# Nanobody substitutions against a DUF4440 domain-containing protein

The target is a DUF4440 domain-containing protein from Alphaproteobacteria.

Target sequence: MAKTRPHSDTELLNALLECEARVWQALQTGDSAADAALLSADFLGVYPDGFAGREDHVAQISAGASIDRYEITDAKVRAMGQDHGLLSYRALYSRCGKEVEEVMYVSSIWQRSDAGWVNTFSQDTPALGPERETN

Starting nanobody, numbered sequentially rather than by an antibody scheme: EVQLVESGGGVVQPGRSLRLSCAASGFSLTKYIEHWVRQAPGKGLEWIGWIGPSGLTNYNPSLKSLVTISRDDSTNTLYLQMNSLRAEDTAIYYCARWMYIDGTPRLGYWGKGTLVTVSS

Predicted starting complex, target first:
């Protein structure tokens, strides 16, 4: 029966997956304005090389697209109160100009607003797998 | 009950365009990701693309220049526009809604399909 399923959690998962795809597609197309519009002014990125703000995240595509292909799998969502959602997933992706596929696990926090969702936090955890980087 | 009903298939000449429709009932297209998928005779399923709750689209790279997915929220109807049709586009076309249960995606609901035959 419909009410025995957590429809709100499933709807949240679908909404946040679309939001995350908008960021990936901005990176695929080198669209700095689209990328910046998806991030909060106080965005915090946590990456293997350190912390990054919104401007740092946008800067990665200042010379054009950074991502060639991506695939999101194993997505999980956790509602965090009424205005935030945590999306965690596995990404298989390739960078522009490189022939190697990479795997990482991503956690992103999205904040609901009247205009939609804004990304306030993202953390990338590279998967261990040196063969993915040498091919 | 959740239902998806495809329509608009038929016989069409090569080089022509065709728009398929998918009428959804029992849920709002603005709450889920919806997919178009096709199956040519004797072949496996081929994913065409999806449209997200707020209208973002994502396409199979091999079909990207030939197809457009759109939606009319007021009629809860999903569309597939196909251009420059060729014989290899002959297939049964399905619309489908994926479900995510505890973060695990799985195929949830399908229509019965609509047959498109591209015949010279």
């Amino acid at each position: 029966m419909a009410k025995t399923r957590p429809h709100s959690d499933t709807e949240l998962l679908n909404a946040l997956l679309e939001c995350e795809a908008r960021v990936w597609q901005a990176l695929q197309t080198g669209d700095s304005a689209a990328d910046a519009a998806l991030l909060s002014a106080d965005f915090l990125g946590v990456y293997p090389d350190g912390f990054a703000g919104r401007e740092d995240h946008v800067a990665q595509i200042s010379a054009g697209a950074s991502i060639d292909r991506y695939e999101i799998t194993d997505a999980k969502v956790r509602a965090m109160g009424q205005d935030h959602g945590l999306l965690s997933y596995r990404a298989l992706y390739s960078r522009c100009g490189k022939e190697v596929e990479e795997v990482m696990y991503v956690s992103s926090i999205w904040q609901r607003s009247d205009a939609g969702w804004v990304n306030t936090f993202s953390q990338d955890t590279p998967a261990l797998g040196p063969e993915r980087e040498t091919n | 009950e959740v239902q998806l009903v495809e329509s608009g298939g038929g016989v069409v000449q090569p080089g022509r365009s065709l728009r398929l429709s998918c009428a959804a009932s029992g849920f709002s297209l603005t709450k889920y990701i919806e997919h178009w998928v096709r199956q040519a005779p004797g072949k496996g399923l081929e994913w065409i693309g999806w449209i997200g709750p707020s209208g973002l689209t994502n396409y199979n790279p091999s079909l990207k220049s030939l197809v457009t997915i759109s939606r009319d929220d007021s009629t809860n109807t999903l569309y597939l526009q196909m251009n420059s049709l060729r014989a290899e586009d002959t297939a049964i076309y399905y619309c489908a809604r994926w479900m995510y249960i505890d973060g695990t995606p799985r195929l949830g609901y399908w229509g019965k399909g609509t047959l498109v035959t591209v015949s010279s």

All complexes here are computed models, and the binding outcomes drawn from them are predictions rather than measurements.

## CDR3 and the CDR2 turn

The first candidate carries W98L, which replaces a CDR3 tryptophan that has no consistent contact with the target. The predicted verdict on W98L is reduced binding, and the starting design remains the running best. The variant cannot be placed reliably on the target, so contacts do not explain the loss. In this sequence, the large ring may help support the loop.

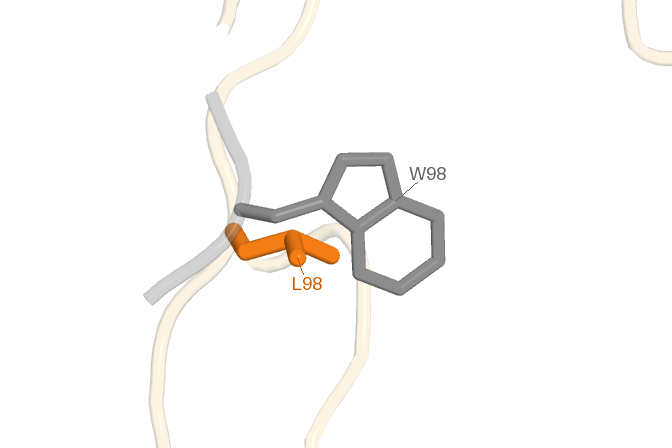
W98L is overlaid on the earlier pose, with the old side chain gray and the new one orange; target residues, blue in other close-ups, are too distant to appear. The close-ups each come from a single predicted structure, whose polar contacts are dashed; some don't hold up in repeat predictions, and the text doesn't count them.

The next candidate pairs G55I in CDR2 with T104A in CDR3. G55 makes a backbone hydrogen bond with target E18, while T104 has no regular partner. In the model, the pair renders the binder less sticky toward the target, and its position becomes uncertain. Glycine permits backbone turns that isoleucine resists, which could matter beside E18, but either substitution may be responsible.

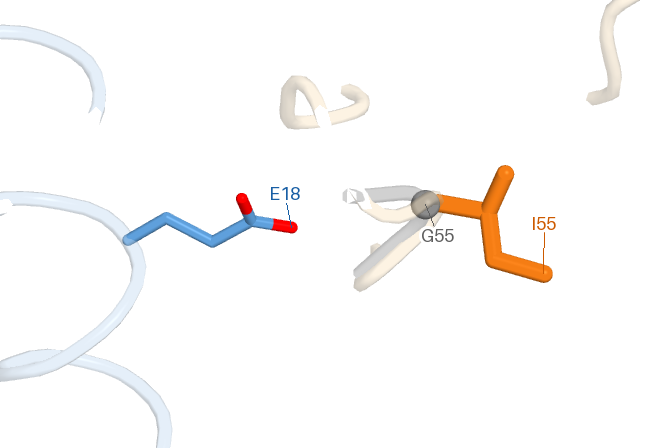
G55I is shown beside target E18.

Y109N exchanges a CDR3 tyrosine, which makes no lasting target contact, for a smaller, polar asparagine. Here the takeaway is that predicted binding improves, and Y109N is carried forward in the running best. N109 makes no lasting contact either. Any benefit is therefore probably indirect, perhaps through the way the base of CDR3 positions the rest of the loop.

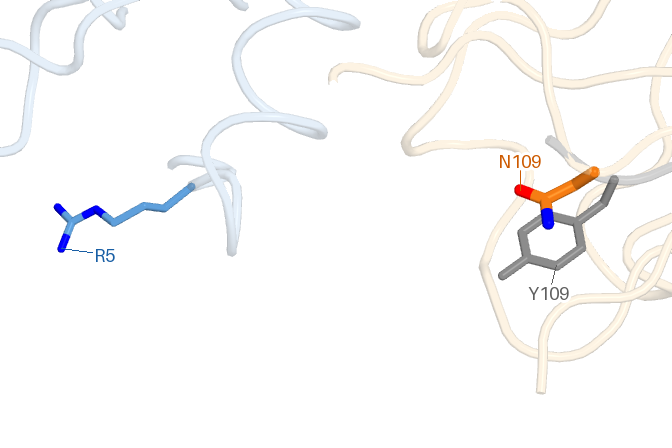
Y109N is shown with target R5.

## The target helix and its flanks

G52K puts a long, charged side chain on a CDR2 position that only grazes target E18. The substitution is predicted to weaken binding sharply, and no dependable arrangement of the complex emerges. Although lysine can pair with glutamate, it needs room to do so. A likely reading is that this part of the loop lies too close to the helix to accommodate it.

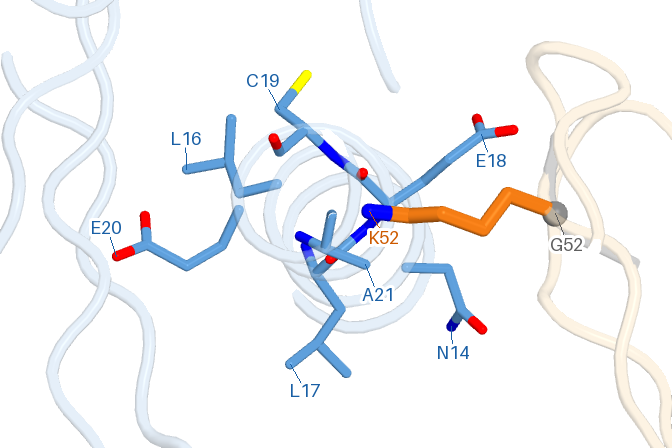
G52K is overlaid on the earlier pose, near target residues including L17, E18 and A21.

L56Q alters a CDR2 leucine that rests against target E18, A21, R22 and Q25 and forms a backbone hydrogen bond with E18. The variant's modelled engagement with the target fades greatly, leaving no well-defined complex. Glutamine is similar in size but polar. Leucine probably suits this patch because alanine and the carbon stems of the longer target side chains offer a nonpolar surface, despite the charges nearby.

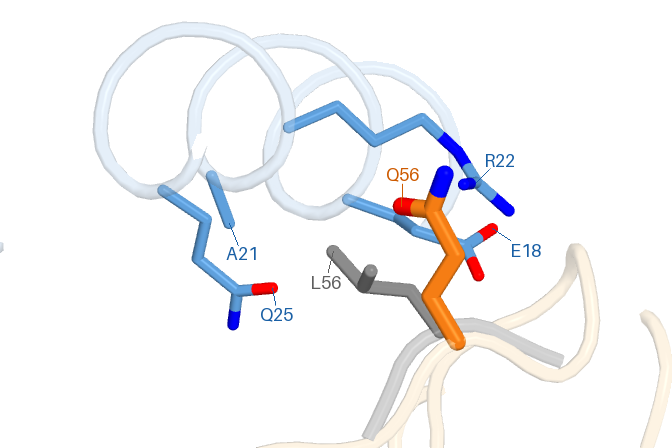
L56Q is overlaid on the earlier pose beside target E18, A21, R22 and Q25.

I33Y and Y100N come together. In the running best, I33 of CDR1 lies against target N14 and L17, with a backbone hydrogen bond to N14, and Y100 of CDR3 touches target T10, L13 and V77. The computed verdict is greatly reduced binding. Without a trustworthy placement, crowding at position 33 cannot be distinguished from lost aromatic packing at position 100.

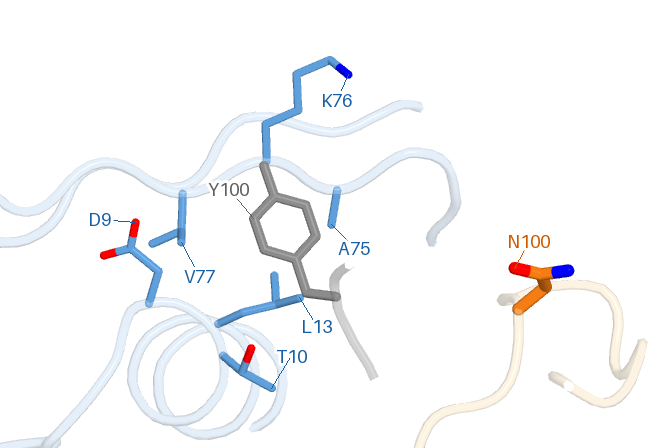
Y100N is overlaid on the earlier pose among target residues including T10, L13 and V77.

Another candidate combines K31N with S54A. K31 in CDR1 leans on target E11, while S54 in CDR2 hydrogen-bonds to target E18 and R22. Together the substitutions are predicted to make the binder less sticky. N31 still touches E11, and A54 has backbone hydrogen bonds with E18 and R22, but the serine's side-chain bonds are gone. Losing the hydroxyl could be the cause, as could removing a positive charge near E11.

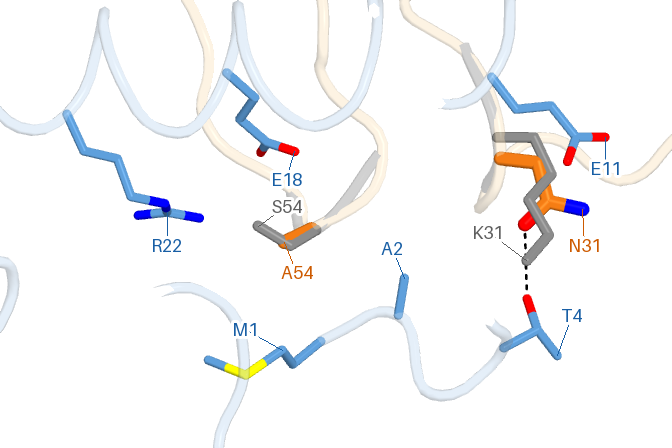
S54A and K31N are shown with target residues including E11, E18 and R22.

L56I swaps the leucine lying across target E18, A21, R22 and Q25 for its isomer. The takeaway is that predicted binding deteriorates severely, and the model settles on no clear binding position. Isoleucine is just as large and similarly nonpolar, but it branches closer to the backbone. This suggests that the site selects for shape as well as hydrophobicity.

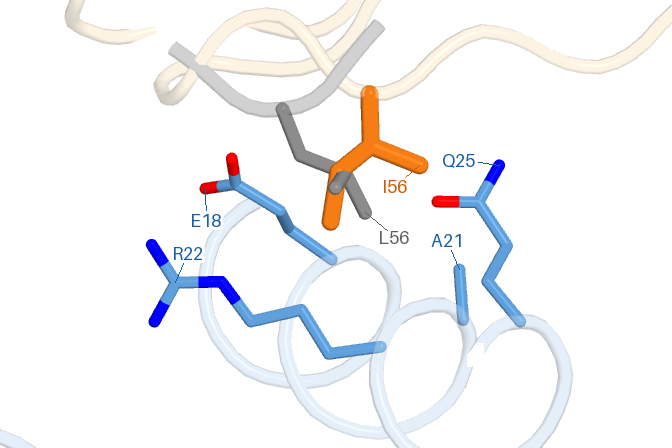
L56I is shown against target E18, A21, R22 and Q25.

Y100W enlarges the aromatic side chain that meets target T10, L13 and V77. The substitution weakens computed binding. W100 keeps L13 and touches target L17, but leaves T10 and V77; elsewhere, binder N58 loses a hydrogen bond to target Y70. The larger ring appears to settle on the helix alone, whereas tyrosine spans the helix and the neighbouring strand.

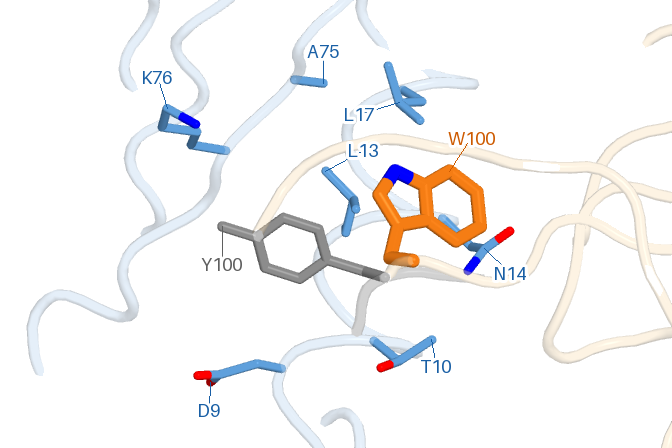
Y100W is shown among target residues including T10, L13 and L17.

S28T is next, accompanied by S54A. S28 in CDR1 has no persistent target contact, and S54 bonds to target E18 and R22. This variant's engagement is expected to fade. T28 gains no partner, and A54 again makes only backbone hydrogen bonds. Its presence in both weakened pairs makes the missing hydroxyl a plausible cause, although S54A is not tested alone.

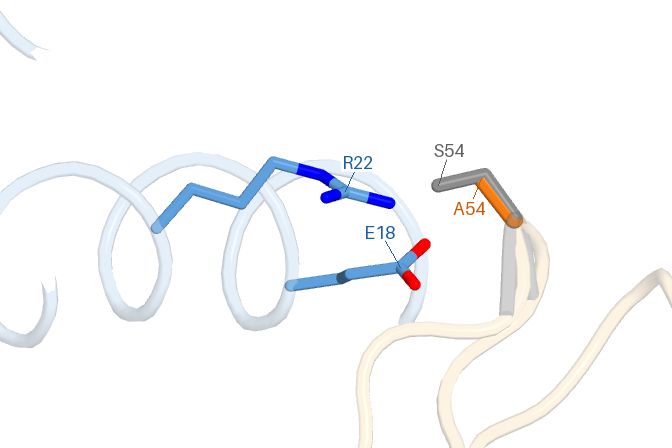
S54A is shown with target E18 and R22.

## The CDR3 edge and the helix face

P105I replaces a CDR3 proline that sits against D74 in a target loop. The predicted verdict is greatly improved binding, and P105I joins Y109N in the running best. I105 contacts target L13 and A75, and binder G103 gains a backbone hydrogen bond with target K76. Isoleucine probably benefits from trading an acidic neighbour for nonpolar ones. Removing the proline ring may also free the loop to approach the target strand.

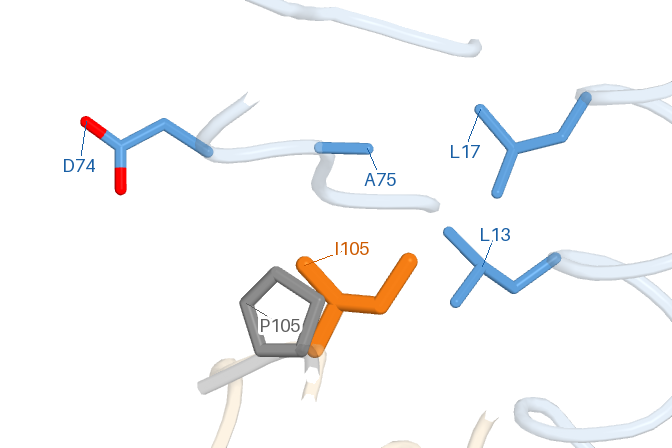
P105I is shown with target L13, L17, D74 and A75.

I33L and L56F together alter the side chain on target N14 and L17 and the one spanning target E18, A21, R22 and Q25. In the model, they render the binder far less sticky than the running best. Both new residues keep the old partners, and binder W50 adds contact with E18, but binder T57 loses its backbone hydrogen bond to Q25. The bulkier phenylalanine may displace CDR2, though I33L could contribute. Touching the same residues need not mean fitting them equally well.

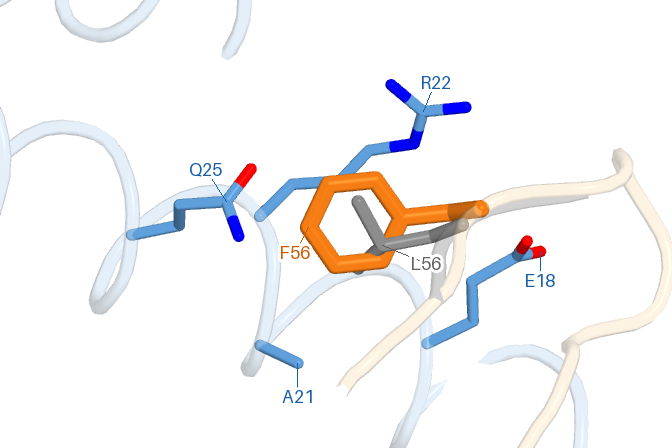
L56F is shown against target E18, A21, R22 and Q25.

P53N and L56Y both fall in CDR2, where P53 rests on target N14 and E18 and L56 covers the adjoining patch out to Q25. The takeaway for this pair is a steep deterioration in predicted binding. The modelled complex is too uncertain to supply contacts. Losing proline may loosen the turn, and tyrosine may be too large for the leucine site, but their effects cannot be separated.

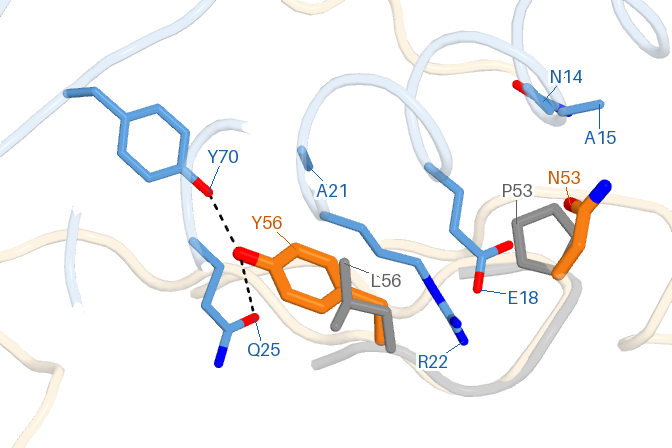
L56Y and P53N are shown with target residues including N14, E18, A21, R22 and Q25.

N109Y restores the starting tyrosine at a position that still has no stable target contact. It is predicted to weaken binding greatly. Y109 finds no partner itself, but binder Y100 shifts toward target L17, giving up its packing with target D9 and T10 and its backbone hydrogen bond to T10. This supports the inference that position 109 acts at a distance by influencing how CDR3 presents Y100.

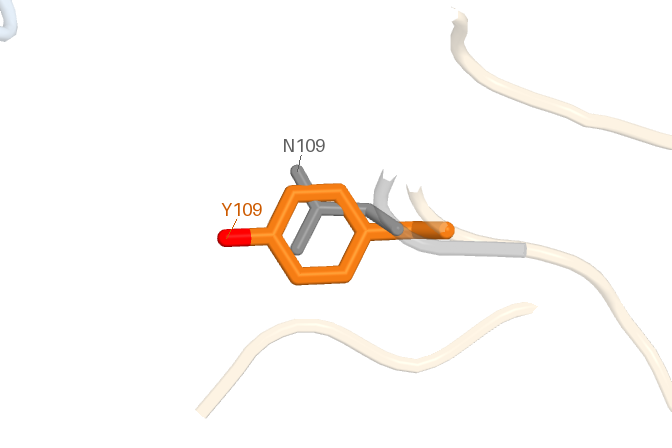
N109Y is shown with no target residue near enough to draw.

I33R introduces a long, positively charged side chain where isoleucine meets target N14 and L17. The variant's predicted engagement falls away sharply, with no credible docking arrangement. Neither target residue offers an opposite charge, so arginine probably pays a penalty for burial while disrupting a compact contact.

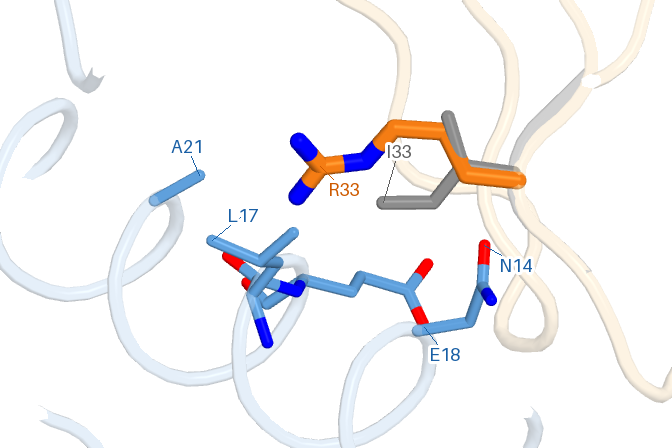
I33R is overlaid on the earlier pose beside target N14, L17, E18 and A21.

L56S and Y100E change opposite ends of the interface. L56 covers its patch around target A21. Y100 now lies among target D9, T10, L13, K76 and V77, with a backbone hydrogen bond to T10 and a side-chain bond to the backbone of V77. The computed verdict is much reduced binding.

S56 hydrogen-bonds to target E18 but loses the leucine's packing, and E100 holds no steady contact. Binder W50 and N58 pick up contacts with target E18 and Q25, respectively, while the bonds from binder S54 to target R22 and from binder G55 to E18 disappear. Lost packing at either substituted position could account for the decline.

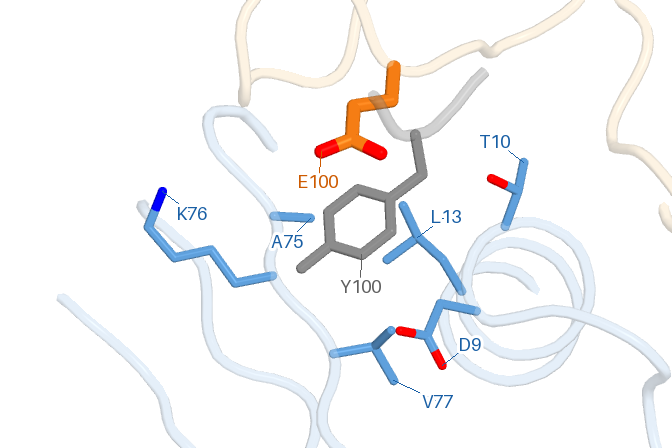
Y100E is shown with target D9, T10, L13, A75, K76 and V77.

W98L and M99D change adjacent CDR3 residues. In the running best, W98 makes a backbone hydrogen bond with target N14, and M99 only brushes target T10. The pair is predicted to render the binder stickier, and both substitutions are carried forward.

L98 keeps the hydrogen bond and also nestles against N14, while D99 remains at the fringe of T10. The added packing may help, but W98L alone lowers predicted binding in the starting design. The difference could come from M99D, from the intervening CDR3 substitutions, or from their combination.

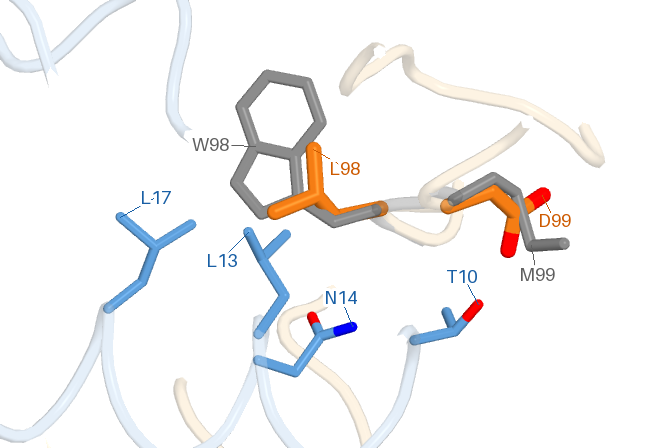
W98L and M99D are shown with target T10, L13, N14 and L17.

## The interface as a whole

The best design overall carries W98L, M99D, P105I and Y109N, all in CDR3. Its interface is modelled with confidence, and it is predicted to bind far better than the starting design.

Final sequence: EVQLVESGGGVVQPGRSLRLSCAASGFSLTKYIEHWVRQAPGKGLEWIGWIGPSGLTNYNPSLKSLVTISRDDSTNTLYLQMNSLRAEDTAIYYCARLDYIDGTIRLGNWGKGTLVTVSS

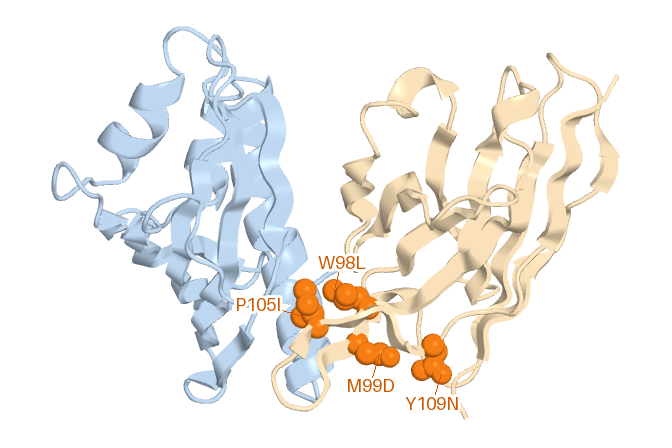
The final complex shows the target in pale blue and the binder in pale orange, with side chains that differ from the start as orange spheres.

The predictions favor a binder that fits closely along the target helix through CDR1 and CDR2. Position 56 is best served by leucine, lying across target E18, A21, R22 and Q25, and position 52 by glycine rather than a long, charged residue. Position 33 suits a compact nonpolar side chain such as isoleucine against target N14 and L17. Binder K31, P53, S54 and G55 are worth retaining, though the evidence for them comes only from paired substitutions.

In CDR3, the predictions favor side chains that link the helix to the target segment from A75 to V77. Tyrosine at 100 supplies both a ring and a hydrogen-bonding hydroxyl, and isoleucine at 105 meets target L13 and A75. Asparagine is preferred to tyrosine at 109 despite lacking a steady contact, and L98 and D99 are supported as a pair in this loop.

The changes to avoid, according to the models, are long, charged side chains at 33 or 52, a polar or differently branched replacement for L56, and a larger ring at 100. Even a conservative substitution can be costly on this surface, which appears to ask for a particular shape as much as for nonpolar chemistry.